# Reading a minibinder's interface, change by change

The surface this 72-residue minibinder covers combines an acidic helix, neighbouring strands bearing hydrophobic side chains, and adjoining loops. It belongs to a probable molybdenum cofactor guanylyltransferase from Roseivirga pacifica. All structures and binding effects here are computed predictions, not laboratory measurements.

Target sequence: MAKPAGLILMGGKSTRMGTDKAFVKWQGDTFLERAIELTLSACSEFYLSVNAEQFKELSGNYPCIQDNYAETGPMGGILTALEATNKNLIVVAIDMPLMKVELLQQLLNVEEGNVRAYRGSESGFWHPLPSYWPSSSKNHLKRYVEQGEFGLQNFLSKNNATALPISDYQPFRNINSIKEL

Starting binder: MKIAGYTLKAAIPLLRILMRMRGISEEDFEEAKKELKEFMKTEPDAKKDVAKTTRFIMKLAERAERRKKARQ

In silico complex, binder last:
């Protein structure tokens, strides 16, 4: 099976905070460097999902896709990348530096079909990143966005995404400040 | 829709990241950089075929790692 393309989400609500976090070091490597290496362990290529300001700043140094959907959170970046590449995607967050290769590989081991993401068995809450998005999900996601629905939790719940179990929550920790490091 | 692939300036940082994370010496990095420059100059699709160029960069880093291990 051909490897998917990787999409690294650079941050949703604050472009400055997202960009600043990407270049913070954790155990010798920046968050961005760790995300790139993680993504390329499972993918044939990668792109940074960016807003207009970040595109100007980063596109000279990295493959980038500028998000076309204002105020849609992560869904806009995912939809834009599906439209731009027409490839299956693994989507990762920049702020999960503890994420493991094995968890990306498990997303690939699921048979072709729906979107796939991790879900807490006791809590019932999705951890929507990392996730796998087949290229065929593009039109369904577009309709969802056009209907005014923007939450990844909501999309995964309403659209029969395949849930993978979580045995260790540490890899899914968001690291949001320099002090937490 | 704005999408950016590789320029030489964009490809070199990826090579440096992958080689540094493998503990490759600066000397071996400079040799790999020469090969990357030639690839970018001579391959007609290098800038726009992101997967092809990514694979080439990864192969350079993997080869350098194998050579490092052979010297140990």
């Amino acid at each position: 099976m051909a490897k998917p393309a990787g999409l690294i989400l650079m941050g949703g609500k604050s472009t400055r905070m997202g960009t600043d976090k990407a270049f913070v070091k954790w155990q010798g490597d920046t968050f961005l460097e760790r995300a790139i290496e993680l993504t390329l362990s499972a993918c044939s290529e990668f792109y940074l999902s960016v807003n207009a300001e970040q595109f100007k700043e980063l596109s000279g140094n990295y493959p980038c896709i500028q998000d076309n959907y204002a105020e849609t959170g992560p869904m806009g970046g995912i939809l834009t990348a599906l439209e731009a590449t027409n490839k299956n995607l693994i989507v990762v967050a920049i702020d999960m530096p503890l994420m493991k290769v094995e968890l990306l590989q498990q997303l690939l081991n699921v048979e072709e079909g729906n979107v796939r993401a991790y879900r807490g068995s006791e809590s019932g809450f999705w951890h929507p990143l990392p996730s796998y998005w087949p290229s065929s999900s593009k039109n369904h996601l577009k309709r969802y966005v056009e209907q005014g629905e923007f939450g990844l939790q909501n999309f995964l719940s309403k659209n029969n995404a395949t849930a993978l179990p979580i045995s260790d929550y540490q890899p899914f920790r968001n690291i949001n400040s320099i002090k937490e490091l | 829709m704005k999408i950016a692939g590789y320029t030489l300036k964009a490809a070199i940082p990826l090579l440096r990241i992958l080689m540094r994370m493998r503990g490759i010496s600066e000397e071996d990095f400079e040799e790999a950089k020469k090969e990357l420059k030639e690839f970018m100059k001579t391959e007609p699709d290098a800038k726009k075929d992101v997967a092809k160029t990514t694979r080439f960069i990864m192969k350079l880093a993997e080869r350098a790692e194998r050579r490092k291990k052979a010297r140990q």

Each candidate alters the best binder so far, the incumbent, and is compared with it.

## K2N+K9T

Q: Binder loop residue K2 rests on target F55 and Q66, bonding backbone to backbone with Q66, while K9 in helix 1 grazes target G60 and N61. Does K2N+K9T loosen the hold?

A: No, the predicted hold is about the same, and the incumbent stays. N2 keeps those contacts and adds a hydrogen bond to Q66, without evident benefit. T9 remains peripheral.

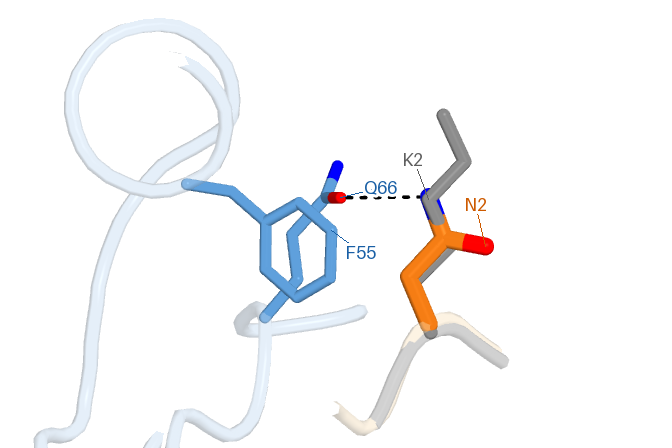
K2N beside target F55 and Q66, with the old side chain gray, the new one orange and target residues blue. Throughout, dashed lines are the polar contacts of just the one model drawn; the description keeps to bonds found in a majority of the models.

## K48E

Q: Binder K48, in a loop, has no lasting target contact. Does K48E improve binding?

A: No, predicted binding stays about level, so the change is dropped. E48 also makes no steady contact, probably explaining why reversing the charge matters little.

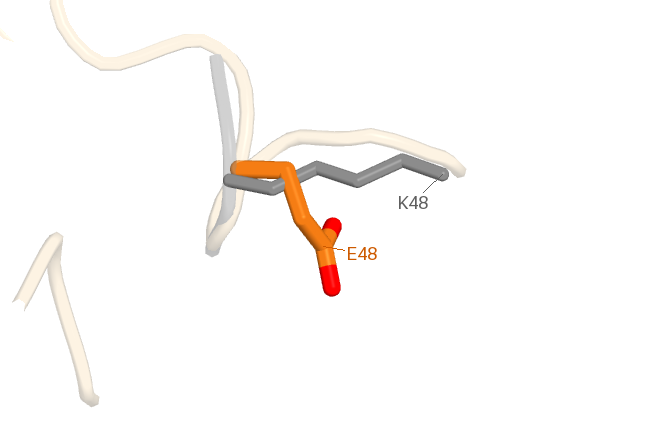
K48E, with no target residue near enough to draw.

## I3V+A51G

Q: Binder loop residue I3 touches target Y47 and I65, and A51 in helix 3 meets target E45. Does I3V+A51G strengthen, weaken or preserve binding?

A: It strengthens binding, by this prediction, and becomes the incumbent. V3 retains only I65, while G51 skims target S44 and E45. These sparser contacts do not explain the gain, and neither change can be credited alone.

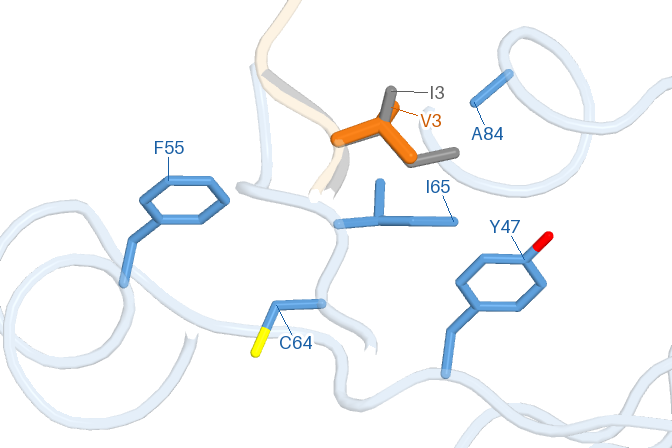
I3V among target Y47, F55, C64, I65 and A84.

## K2L+L14H

Q: Binder K2 lies against target F55 and Q66, and L14 in helix 1 against target F46. How does K2L+L14H affect the favourability of binding?

A: Predicted favourability falls sharply, and the incumbent stays. No reliable bound arrangement emerges. Polar histidine may suit the hydrophobic F46 patch poorly, but K2L could also contribute.

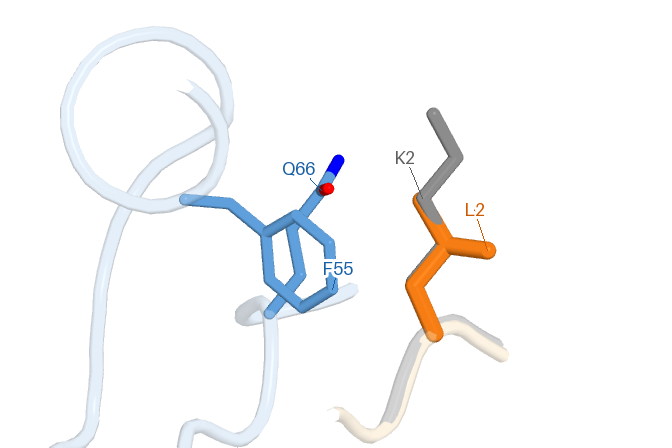
K2L with target F55 and Q66.

## M19F+M21L

Q: In binder helix 1, M19 lacks a steady partner, while M21 spans target D29, E33 and E37. Does M19F+M21L reduce the hold?

A: No, the modelled hold barely moves, and neither change is kept. F19 finds no partner, L21 reaches only E37, and binder L18 leaves target L40. Some packing here seems dispensable.

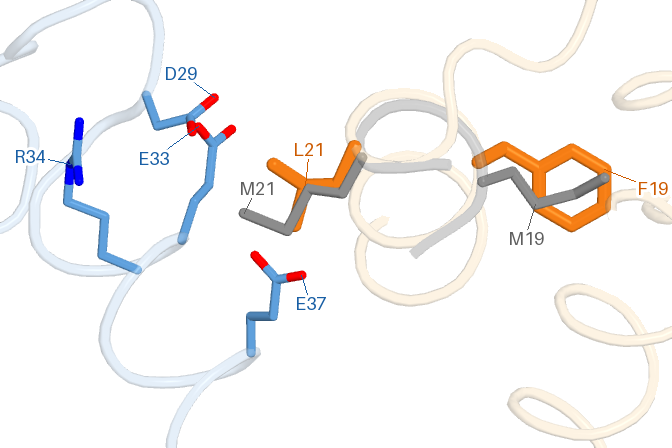
M19F+M21L with target D29, E33, R34 and E37.

## K2Y+K9Y

Q: Binder K2 contacts target F55 and Q66, and K9 brushes target G60 and N61. Does K2Y+K9Y bind better?

A: No, it is predicted to bind worse and is set aside. The tyrosines reproduce the old contacts, backbone hydrogen bond included, leaving the loss unexplained. Removing positive charge near an acidic target might contribute, but K2N+K9T does that harmlessly, so bulk is the likelier suspect.

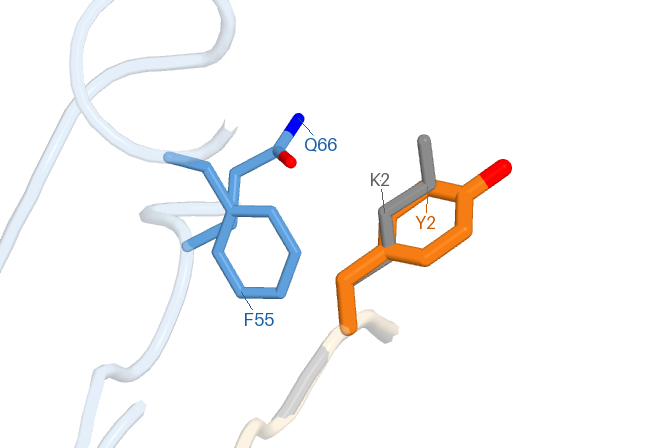
K2Y beside target F55 and Q66.

## K34E

Q: Binder K34, in helix 2, makes no persistent target contact. Is K34E likely to strengthen, weaken or preserve binding?

A: It roughly preserves computed binding, and the incumbent stands. E34 is equally unengaged, suggesting that this position lies outside the interface.

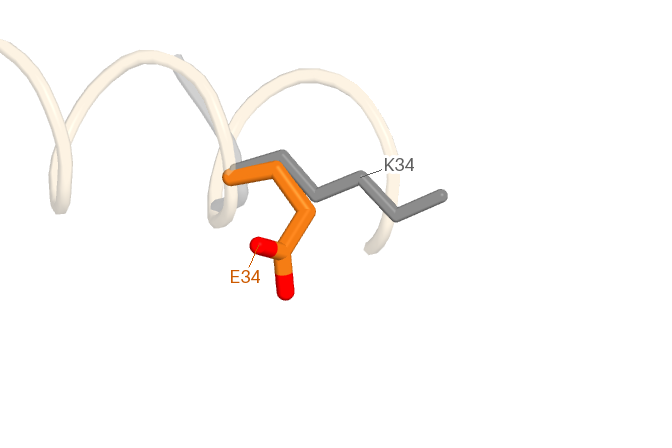
K34E, with no target residue within drawing range.

## K33E+A61V

Q: Neither binder K33 in helix 2 nor A61 in helix 3 steadily touches the target. What does K33E+A61V do to the favourability of binding?

A: It rises in the prediction, and both changes carry forward. Neither new residue engages the target. Elsewhere, binder T7 gains a hydrogen bond to the backbone of target G60, binder R22 forms a salt bridge with target E37, and binder T54 trades target L40 for S44. The pair may act indirectly, by adjusting how the helices sit.

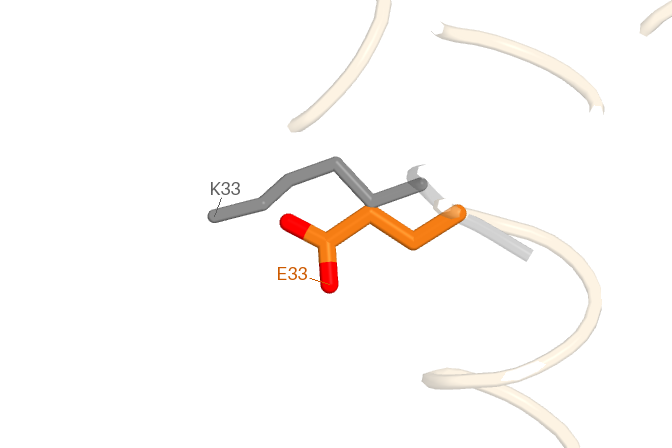
Binder change K33E, with no target residue close enough to show.

## A4I+T7K

Q: Binder loop residue A4 nestles against target F55 and S59 and pairs backbones with C64. Binder T7 hydrogen-bonds to target G60. Does A4I+T7K weaken the hold?

A: Yes, the predicted hold is far weaker, and the incumbent remains. I4 keeps alanine's contacts, but K7 loses the hydrogen bond and only grazes S59 and G60. Binder T54 also leaves target S44. Crowding at position 4, the lost bond, or both could be responsible.

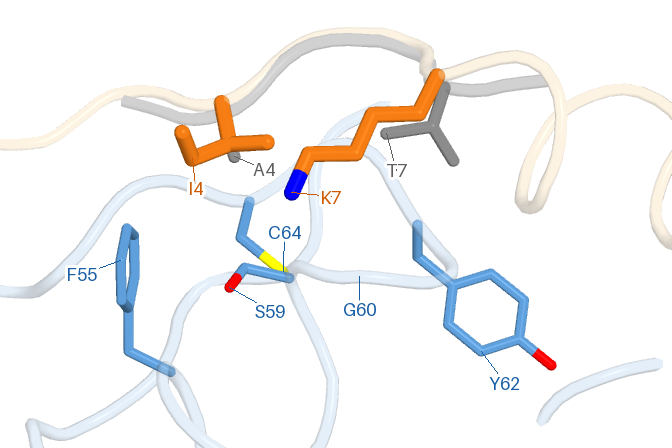
A4I+T7K with target F55, S59, G60, Y62 and C64.

## A4S+T54V

Q: Binder A4 meets target F55, S59 and C64, while T54 in helix 3 touches target S44 and E45. Does A4S+T54V improve binding?

A: No, modelled binding is much worse, and the candidate is dropped. S4 adds hydrogen bonds to the backbones of target Y62 and C64, V54 swaps S44 for L40, and binder T7 loses its bond to target G60. That bond also disappears with A4I+T7K, so enlarging A4 may unsettle the loop, though neither candidate isolates it.

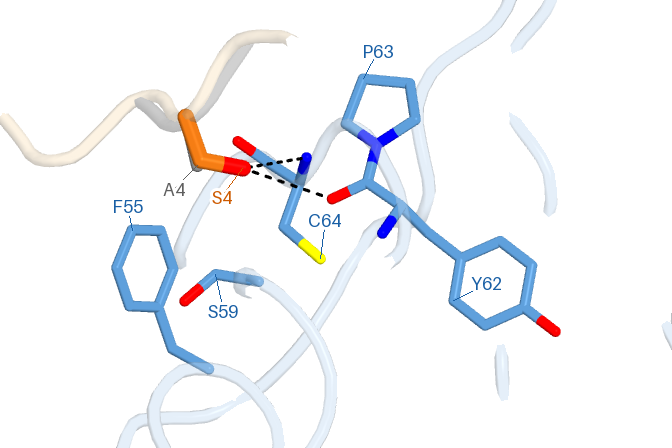
A4S among target F55, S59, Y62, P63 and C64.

## R20N

Q: Binder R20, in helix 1, forms salt bridges with target D29 and E33. Does R20N strengthen, weaken or preserve binding?

A: It weakens predicted binding, so arginine stays. N20 has no steady contact, presumably being too short to reach these acids and lacking the charge to attract them.

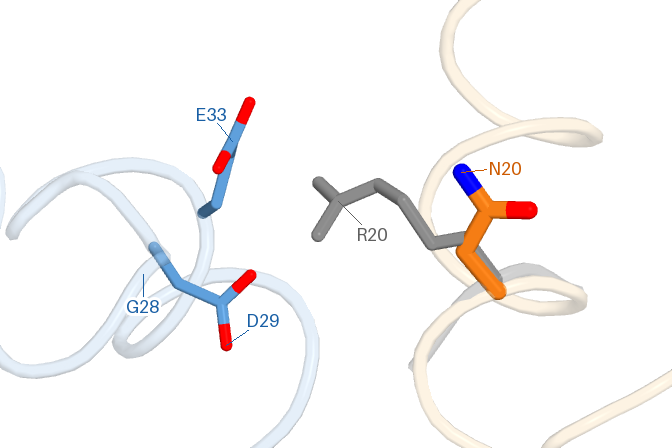
R20N near target G28, D29 and E33.

## M21R+G51P

Q: Binder M21 lies across target D29, E33 and E37, and G51 skims target S44 and E45. How favourable is binding with M21R+G51P?

A: Far less favourable, as computed, and the incumbent holds. R21 forms salt bridges with D29 and E37 but approaches the target's positive R34. Binder P51 and V50 settle against E45. Charge repulsion, or proline straining helix 3, could outweigh the gains.

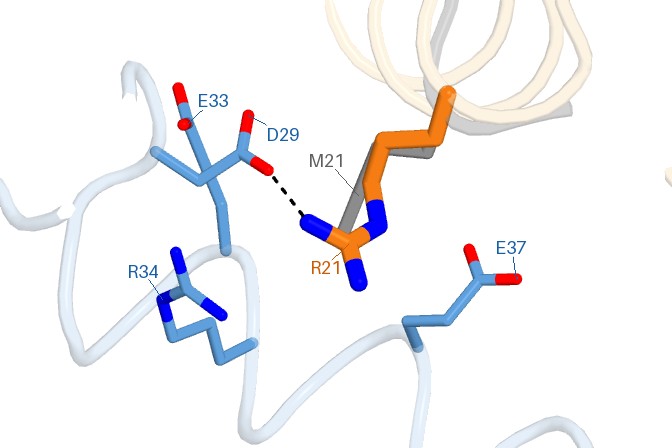
M21R with target D29, E33, R34 and E37.

## P13L

Q: Binder P13, in helix 1, has no stable target contact. Does P13L reduce the hold?

A: No, the predicted hold becomes firmer, making this the incumbent. L13 rests on target N61 and Y62, while binder T7 gains packing against target G60, and binder L14 against target L40. Leucine probably helps by supplying hydrophobic surface and restoring the backbone hydrogen-bond donor that proline lacks.

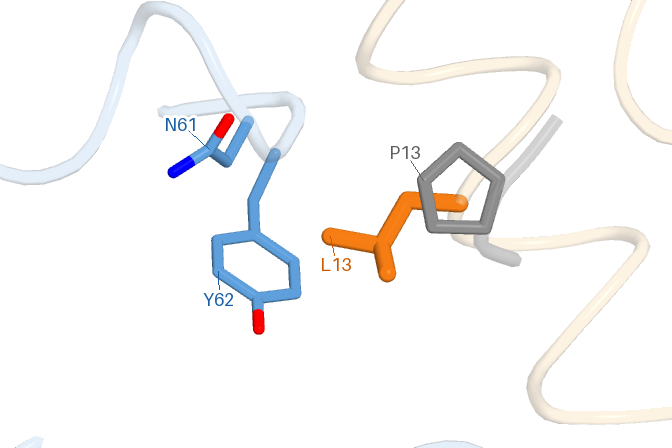
P13L beside target N61 and Y62.

## M21R

Q: Binder M21 still covers target D29, E33 and E37. Does M21R alone make binding better?

A: No, expected binding is about the same, and methionine stays. R21 forms salt bridges with D29 and E37 but gives up E33, apparently an even trade. This points toward G51P in the earlier loss, although the incumbent now differs and the close approach to target R34 is absent.

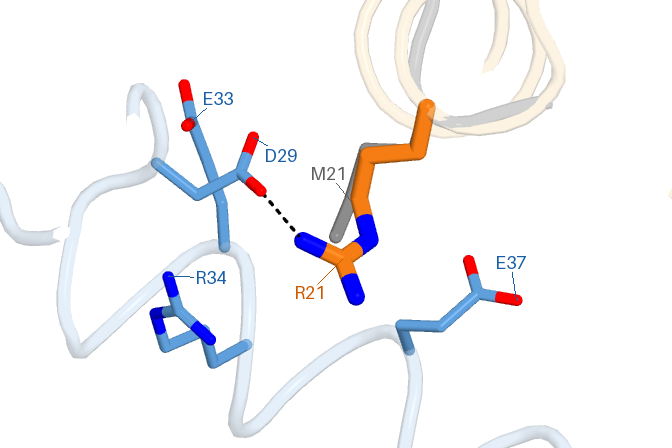
M21R beside target D29, E33, R34 and E37.

## G5I+M21D

Q: Binder loop residue G5 lightly brushes target S59, Y62 and P63, and M21 rests on target D29, E33 and E37. Does G5I+M21D strengthen, weaken or preserve binding?

A: It greatly weakens modelled binding and is discarded. I5 hardly engages, while D21 puts negative charge beside D29 and E37. Binder M1 and A4 gain packing, but binder R20 loses a hydrogen bond to the backbone of target G28, and binder T54 leaves target S44. Repulsion is plausible, since leucine and arginine are tolerated at position 21, though G5I may share the blame.

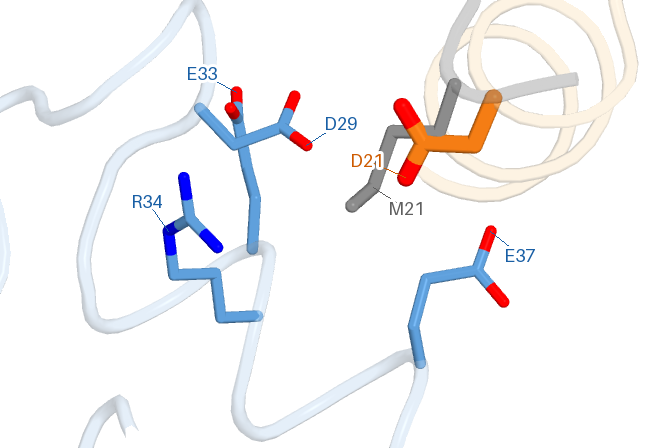
M21D with target D29, E33, R34 and E37.

## What this target wants

The best design carries I3V+P13L+K33E+G51 in place of A51+A61V, and is predicted to bind far better than the start.

Final binder: MKVAGYTLKAAILLLRILMRMRGISEEDFEEAEKELKEFMKTEPDAKKDVGKTTRFIMKLVERAERRKKARQ

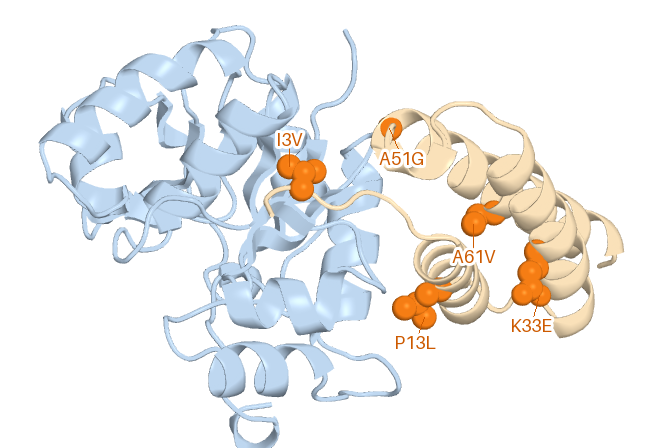
The final complex, with the target pale blue, the binder pale orange and side chains that differ from the start as orange spheres.

The predictions favor a binder loop whose positions 2 and 4 pair backbones with target Q66 and C64. Compact V3 and A4 cover target I65 and F55, aromatic Y6 meets target P63, and T7 hydrogen-bonds to target G60.

In helix 1, they favor leucines at 13, 14 and 18 against target Y62, F46 and L40, arginine at 20 for target D29 and E33, and a hydrophobic or positive side chain at 21. Helix 3 adds V50 against target Y47 and P63, and T54 against target S44 and E45. Binder E33 and V61 come with a predicted gain as a pair, despite lacking steady target contacts.

The predictions argue against replacing binder R20 with a short, neutral residue. Less certainly, because these changes come in pairs, they discourage bulky hydrophobic residues at 2, anything larger than alanine at 4, lysine at 7, histidine at 14, an acid at 21 and proline at 51.